Design review of a minibinder against a DUF3304 domain-containing protein

The target is a DUF3304 domain-containing protein from Pseudomonadota, and the sequence used may be just one domain of it.

Target sequence: MSKQIQSTKDWLLACLIGFALAACSWDETVAVSYGAYNHTDESIVSIVINGEGGILNASAHGEGGGVCCVVLPKRWRQGLMATIKWQEDDIPIFNPDGTRQFIDGVPATKESPWKERTVEVPKYEGELGTFFIHIFPGDEVKVLVHKYAAGYEGHPFPHPDSDKSPKGK

Starting binder, 85 residues: SALIEFLEELLDLLEEYRKNPVDVKEGLNKIIEVFEKYKDSSEWIKRNLKTVEEAGITDEQSLIYLINHLEFVAKHKLTKILEEQ

The predicted pose of the binder on its target:
């Protein structure tokens, strides 16, 4: 049991203790509602945030929302990330002759692959609102924490349904 | 078709819950019972049962969100089936 100054075990233990102390001094987290805006032509049948959720959906050019909850740090920090996974509509299966495959009297489908993006969460401060997810064509994802819905002042992205946006926004 | 029977039975139960609010635990358990009745009939049903089980339903508001989601996916699936018949 060496008393070596450069022992990696001693350094690792000191780093773990220091990390634990910093974690104990970390601000508490809050649970916020979340919602999604789908700017694509495909219905999204499931959305998962940081490994949680899966009961959020959004029709093509539509919204889904009011789902509780995603856990965020009460204070925003540089480098805060969110991992968004989502699944589009099931894929039809065809027979080799090009006709639609049916199983047990219904059209056969297979599960769409999960898509995934890890994105930075922009700075938020003051009263937390909702964690919003915007999914754009080309699998582009933007997120924000904001108290007003898309189409209202301060929300940087439009509503995906033009009929729901205030006056041409 | 067992899938169509499931979708119709699920949608009937969910409509009943919109009319007659139920205890959260009892409501969730009955939803799971409908899934369990049919789960071996379809991978689609099994997949959505996993979503229900992982949703973390603990209060009335989260149950309402689950009901809204299940109505969406069930109606969407049923519509797709009927469009191809």
């Amino acid at each position: 049991m060496s008393k070596q100054i450069q022992s990696t075990k001693d350094w690792l233990l000191a780093c773990l203790i220091g990390f634990a102390l910093a974690a104990c001094s970390w601000d508490e987290t809050v649970a916020v509602s979340y919602g999604a805006y789908n700017h694509t032509d495909e219905s999204i049948v499931s959305i998962v945030i940081n490994g949680e959720g899966g009961i959020l959906n959004a029709s093509a050019h539509g919204e889904g929302g009011g789902v509780c909850c995603v856990v965020l740090p009460k204070r925003w920090r540089q480098g805060l990330m969110a991992t968004i996974k989502w699944q589009e509509d099931d894929i039809p299966i065809f027979n080799p002759d090009g006709t639609r495959q049916f199983i047990d009297g219904v059209p056969a489908t297979k599960e769409s692959p999960w898509k995934e993006r890890t994105v930075e969460v922009p700075k938020y401060e003051g009263e937390l609102g909702t964690f919003f997810i915007h999914i754009f064509p080309g699998d582009e994802v933007k997120v924000l924490v904001h108290k007003y819905a898309a189409g209202y002042e301060g929300h940087p992205f439009p509503h995906p349904d033009s009929d729901k946006s205030p006056k041409g926004k | 078709s067992a899938l169509i029977e499931f979708l119709e039975e699920l949608l009937d139960l969910l409509e009943e819950y919109r009319k007659n609010p139920v205890d959260v635990k009892e409501g969730l358990n009955k939803i799971i019972e409908v899934f369990e009745k049919y789960k071996d009939s379809s991978e689609w049903i099994k997949r959505n049962l996993k979503t229900v089980e992982e949703a973390g339903i603990t209060d009335e508001q989260s149950l309402i969100y689950l009901i809204n989601h299940l109505e969406f996916v069930a109606k969407h699936k049923l519509t797709k089936i009927l469009e191809e018949q």

The site is made of loops and neighbouring strands. It includes the target's Ile55 and Asn57, the Gly66 to Cys68 stretch, the acidic pair Asp89 and Asp90, and a loop running from Arg100 to Glu111. The binder meets it mostly with helix 4, with further contacts from helices 1 and 3. All structures and binding effects here are computed rather than measured, and they may be mistaken. Each variant is built on the best design so far, the incumbent, and compared with it.

On the matter of I4E+H76W, predicted binding suffers badly. In helix 1 of the binder, Glu4 rests on the target's Val106 as Ile4 does. In helix 4, Trp76 keeps the hydrogen bond and packing that His76 has with the target's Asp89. The contacts therefore do not explain the loss, though a charge against a valine or the extra bulk of tryptophan could each be costly.

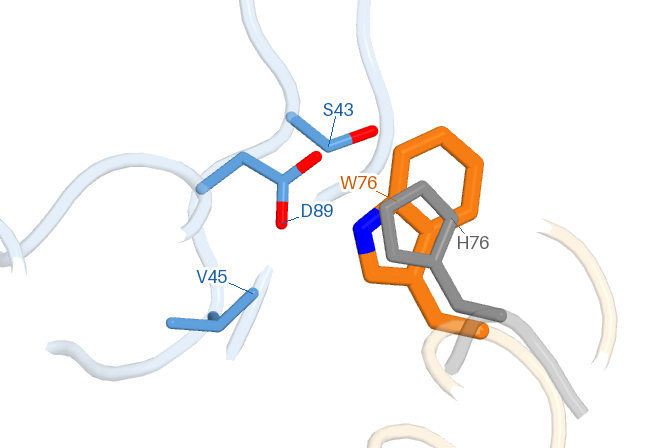
H76W beside the target's Ser43, Val45 and Asp89, with the old side chain in gray, the new one in orange and target residues in blue. Each close-up shows one of several predicted models, with close polar atoms joined by dashes; only those that persist from model to model count as bonds in the text.

According to the prediction, the R47Y+E84Q variant binds the target far worse than the incumbent. The binder's Arg47, in helix 3, forms a salt bridge with the target's Asp90 and lies against Glu111, while its Glu84, in helix 4, pairs with Arg100 and touches Pro107. The variant cannot be placed reliably on the target. Removing both charges is a plausible cause, but their shares cannot be separated.

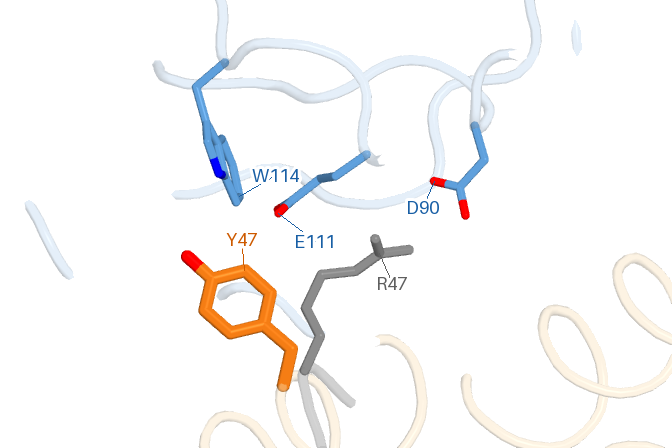
R47Y laid onto the earlier design's pose, near the target's Asp90, Glu111 and Trp114.

When you put R47V into the binder, predicted affinity falls steeply. Val47 finds no lasting partner, the binder shifts, and its Tyr65 loses contact with the target's Val67. This substitution stands alone, so Arg47 matters in its own right, presumably because a short, neutral side chain can neither reach nor complement the target's Asp90 and Glu111.

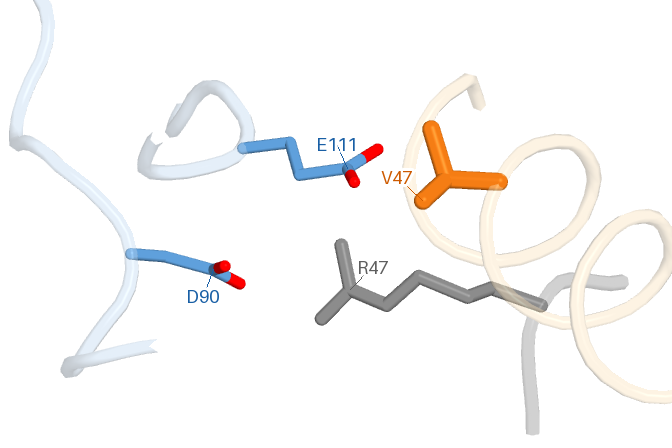
R47V with the target's Asp90 and Glu111.

Computed affinity following R47M turns out much lower. Methionine keeps much of arginine's length and flexibility but cannot form the salt bridge to the target's Asp90, and no dependable binding arrangement emerges. With tyrosine and valine also faring poorly, the likeliest reading is that this position needs positive charge as well as reach.

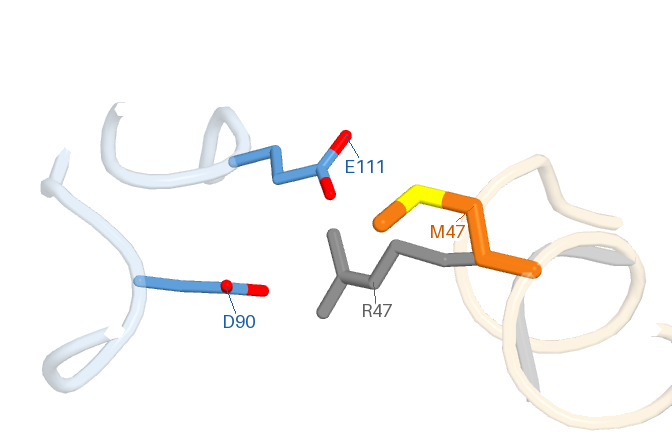
R47M laid onto the earlier design's pose, beside the target's Asp90 and Glu111.

The modelled outcome of H76V+I81W is a strongly destabilized complex. Valine cannot supply the hydrogen bond from the binder's His76 to the target's Asp89, and tryptophan may be too large where Ile81, also in helix 4, fits against the target's Val106 and Pro107. The variant's placement is too uncertain to show new contacts, so either substitution could be responsible. The starting design remains the incumbent.

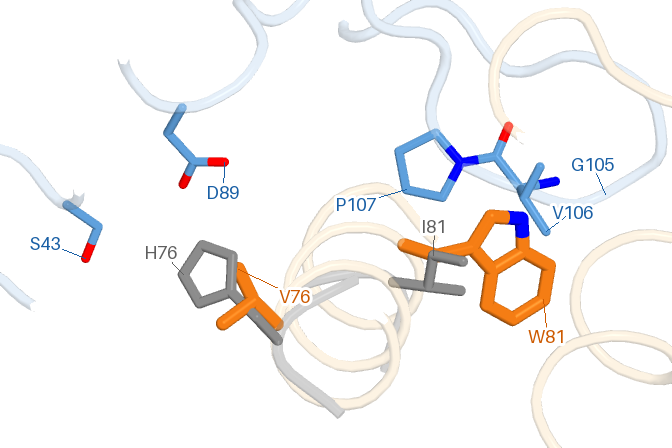
H76V+I81W laid onto the earlier design's pose, with the target's Asp89, Val106 and Pro107.

For T51K, the predicted affinity is improved. The binder's Thr51, in helix 3, only grazes the target's Gly54 and Ile55, whereas Lys51 hydrogen-bonds to its Gln87. A longer side chain ending in a hydrogen-bond donor apparently reaches a polar partner that threonine cannot. T51K is carried forward in the new incumbent.

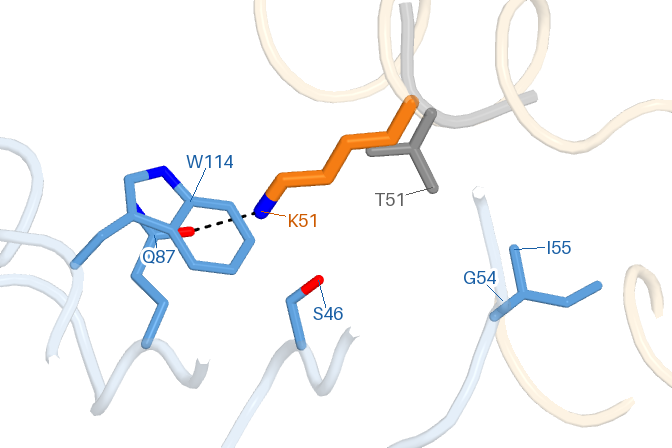
T51K among the target's Gly54, Ile55 and Gln87.

With Y65W+E84R, predicted binding suffers heavily. The binder's Tyr65, in helix 4, lies on the target's Gly66 and Val67. Trp65 sits on Gly54 and Ile55 instead, with a hydrogen bond to the Ile55 backbone. Meanwhile the binder's Arg84 gives up the salt bridge to the target's Arg100 and hardly reaches Pro107. Bringing like charges together is an obvious suspect, although the relocated ring may also contribute.

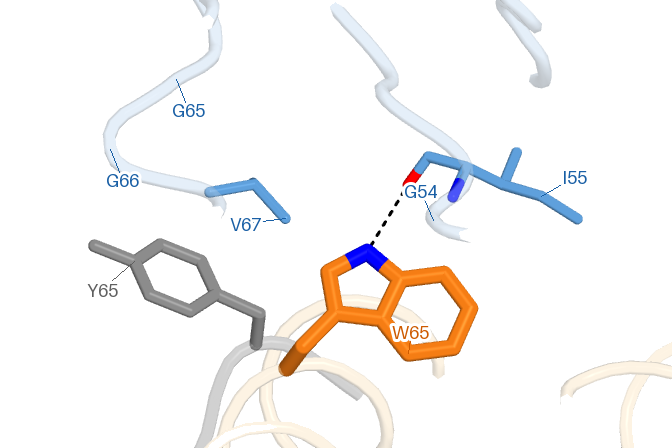
Y65W with the target's Gly54, Ile55, Gly66 and Val67.

The E54Q+K80Y variant is predicted to bind far worse than the incumbent. Binder position 54, in helix 3, has no persistent contact before or after. In helix 4, Lys80 just brushes the target's Asp89, while Tyr80 hydrogen-bonds to Arg100 and packs against Pro107 and Thr109. These added contacts do not account for the result. Losing a positive charge near Asp89 might, but an indirect effect of E54Q cannot be excluded.

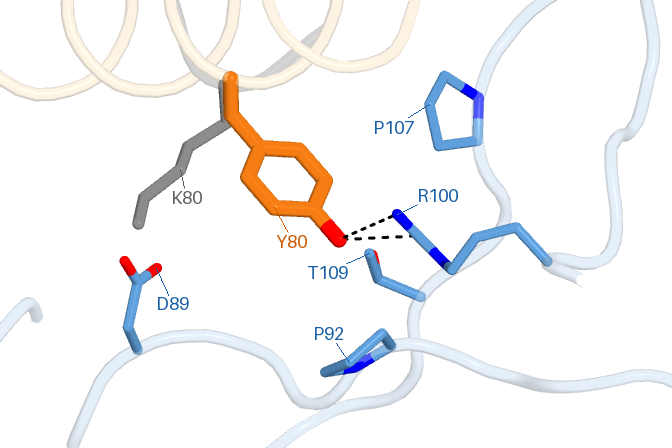
K80Y with the target's Asp89, Arg100, Pro107 and Thr109.

When you put K19E+Y65D into the binder, expected affinity rises. Binder position 19, in helix 1, stays clear of the target. Asp65 still lies on the target's Gly66 and trades tyrosine's packing on Val67 for hydrogen bonds to the backbone of Val67 and Cys68. The binder's His69 also regains a hydrogen bond to the target's Ile55 backbone that the starting design has. A small carboxylate is well suited to accepting bonds from exposed backbone amides, which makes Y65D the likelier source of the gain, though it is not tested alone. Both substitutions join the incumbent.

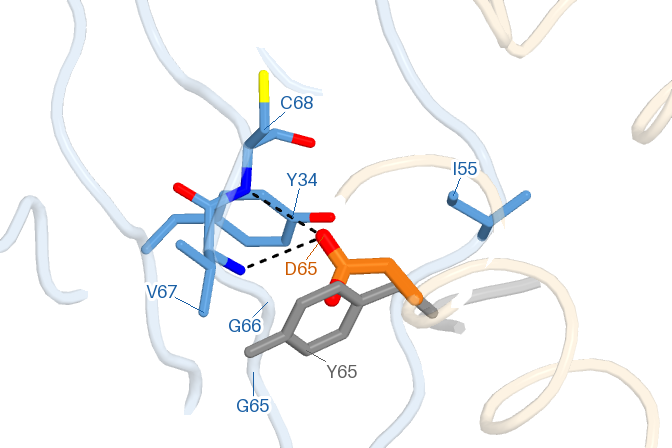
Y65D with the target's Gly66, Val67 and Cys68.

Modelled affinity following S1D+K51L turns out lower. At the binder's N-terminus, Ser1 skims the target's Asp104 and Val106, and Asp1 makes a backbone-to-backbone hydrogen bond with Asp104. The binder's Leu51 packs on the target's Ile55 but cannot keep lysine's bond to Gln87, and the bond from His69 to the Ile55 backbone disappears. This fits a preference for a long donor at position 51, although setting Asp1 beside an acidic residue could also hurt.

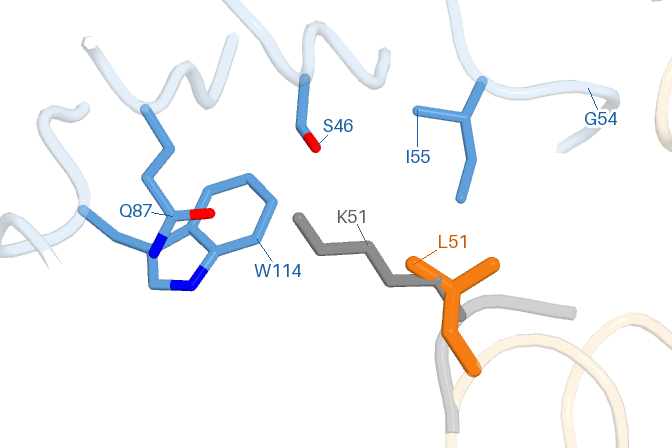
K51L among the target's Gly54, Ile55 and Gln87.

The computed outcome of D65E is a less stable complex. The binder's Glu65 keeps the hydrogen bonds to the backbone of the target's Val67 and Cys68 but no longer packs on Gly66, and His69 again loses its bond to the Ile55 backbone. Since the charge is unchanged, length seems to be the issue: the extra methylene may keep helix 4 from sitting as closely.

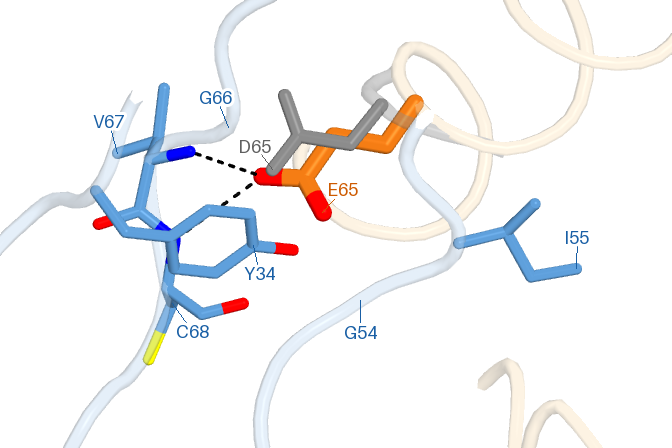
D65E with the target's Ile55, Gly66, Val67 and Cys68.

For I4R+E54A, the predicted affinity is compromised. The binder's Arg4 leaves the target's Val106, which Ile4 covers, and position 54 remains out of contact. Farther away, the binder's Lys77 loses its salt bridge to the target's Asp90. Variants with either charge at position 4 have now lost ground, suggesting that Val106 prefers a nonpolar neighbour, but each carries a second substitution.

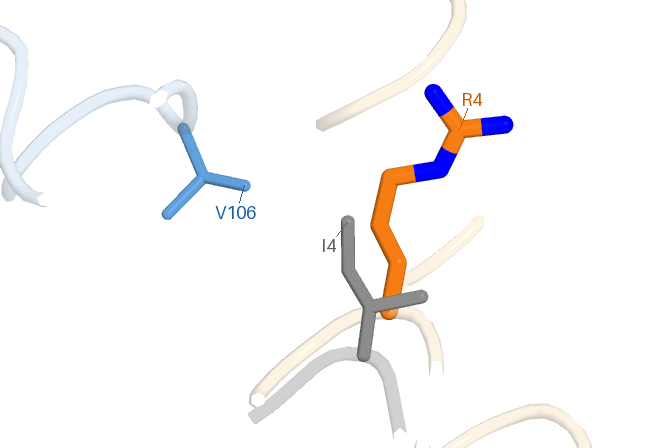
I4R beside the target's Val106.

As for R47A+L66K, predicted binding suffers severely. The binder's Arg47 bridges to both Asp90 and Glu111 of the target in the incumbent, and Ala47 holds neither. In helix 4, Lys66 keeps only a glancing contact with the target's Ile55, where Leu66 packs. The interface rearranges, with the binder's Trp44 bonding to Asp90, Lys51 pairing with Glu111 and Leu3 meeting Val106. However, its Asp65 lets go of the Cys68 backbone, and His69 loses its bonds to Ile55 and Asn57. The result agrees with the other replacements of Arg47, leaving the cost of L66K uncertain.

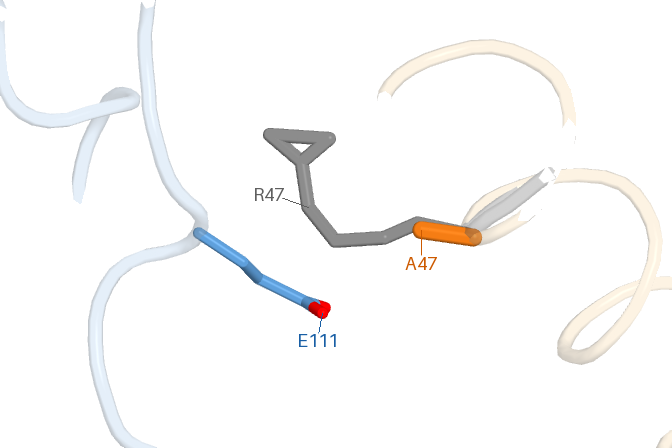
R47A near the target's Glu111, with the old binder laid onto the new pose.

According to the prediction, the F72R+E84N variant binds worse than the incumbent. The binder's Phe72, in helix 4, lies across the target's Asn57 and Ser59. Arg72 stays on Asn57 and hydrogen-bonds to it and to the Glu63 backbone, while the binder's Val73 also comes against Asn57. Asn84 still touches the target's Pro107 but reduces the salt bridge with Arg100 to a hydrogen bond. The new contacts apparently fail to repay the loss of the aromatic ring, the charge pair or both.

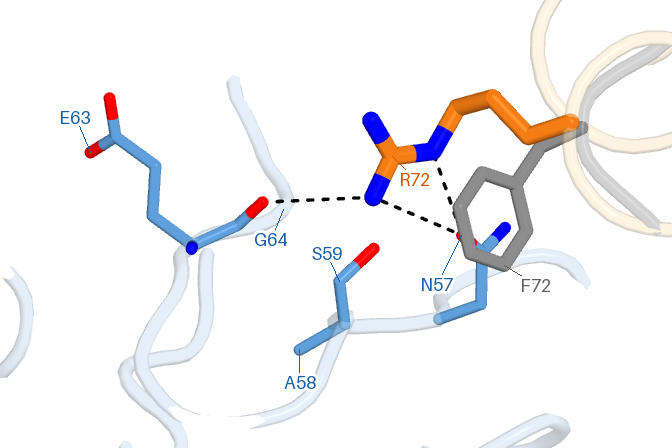
F72R with the target's Asn57, Ser59 and Glu63.

When you put N29E+L49F into the binder, predicted affinity rises. Neither position 29 in helix 2 nor position 49 in helix 3 has a sustained contact with the target, before or after. The visible change is that the binder's Lys51 moves its hydrogen bond from the target's Gln87 to the Val45 backbone. An adjustment within the binder's fold is possible, but the contacts do not establish the cause or single out either substitution. Both are kept.

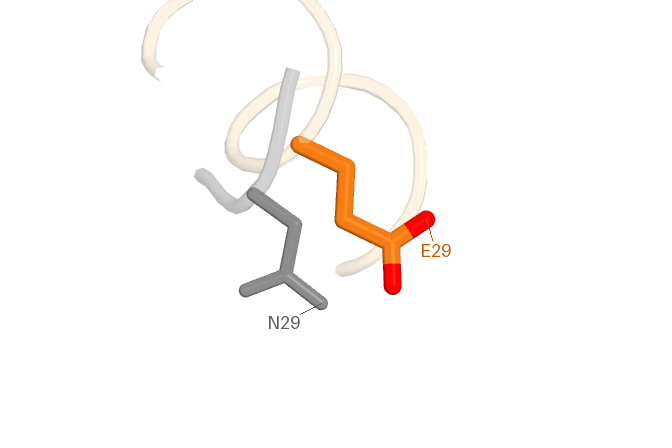
N29E, with no target residue close enough to be drawn.

The best design overall is K19E+N29E+L49F+T51K+Y65D. It is predicted to bind far better than the starting design, and its interface is modelled with confidence.

Final sequence: SALIEFLEELLDLLEEYRENPVDVKEGLEKIIEVFEKYKDSSEWIKRNFKKVEEAGITDEQSLIDLINHLEFVAKHKLTKILEEQ

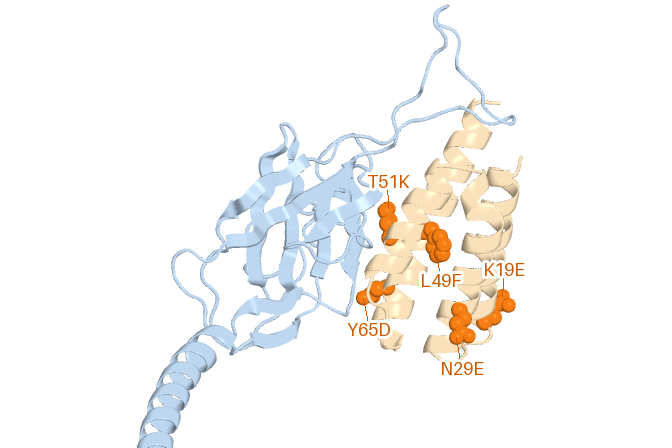
The whole final complex, with the target in pale blue, the binder in pale orange and the side chains that differ from the start as orange spheres.

The predictions favor a binder that matches this target's charges. The clearest preference is for Arg47 facing the target's Asp90 and Glu111, since every variant with a neutral residue there is predicted to bind far worse. In the final design the binder's Lys77 also pairs with Asp90, Lys80 and His76 engage Asp89, and Glu84 pairs with Arg100. The evidence for these is less direct, as Lys77 is never varied and the others change only alongside a second substitution.

They also favor a short carboxylate at binder position 65, against the target's Gly66 to Cys68 backbone, and a long donor such as lysine at position 51. Around these, the final design sets the binder's Ile4 and Ile81 on the target's Val106, Leu66 on Ile55, Gln61 on Val67, His69 on Ile55 and Asn57, and Phe72 across Val45, Asn57 and Ser59. The predictions argue against lengthening Asp65 and, more tentatively, against charging the nonpolar positions, removing the negative charge at 84 or adding bulky aromatics along helix 4.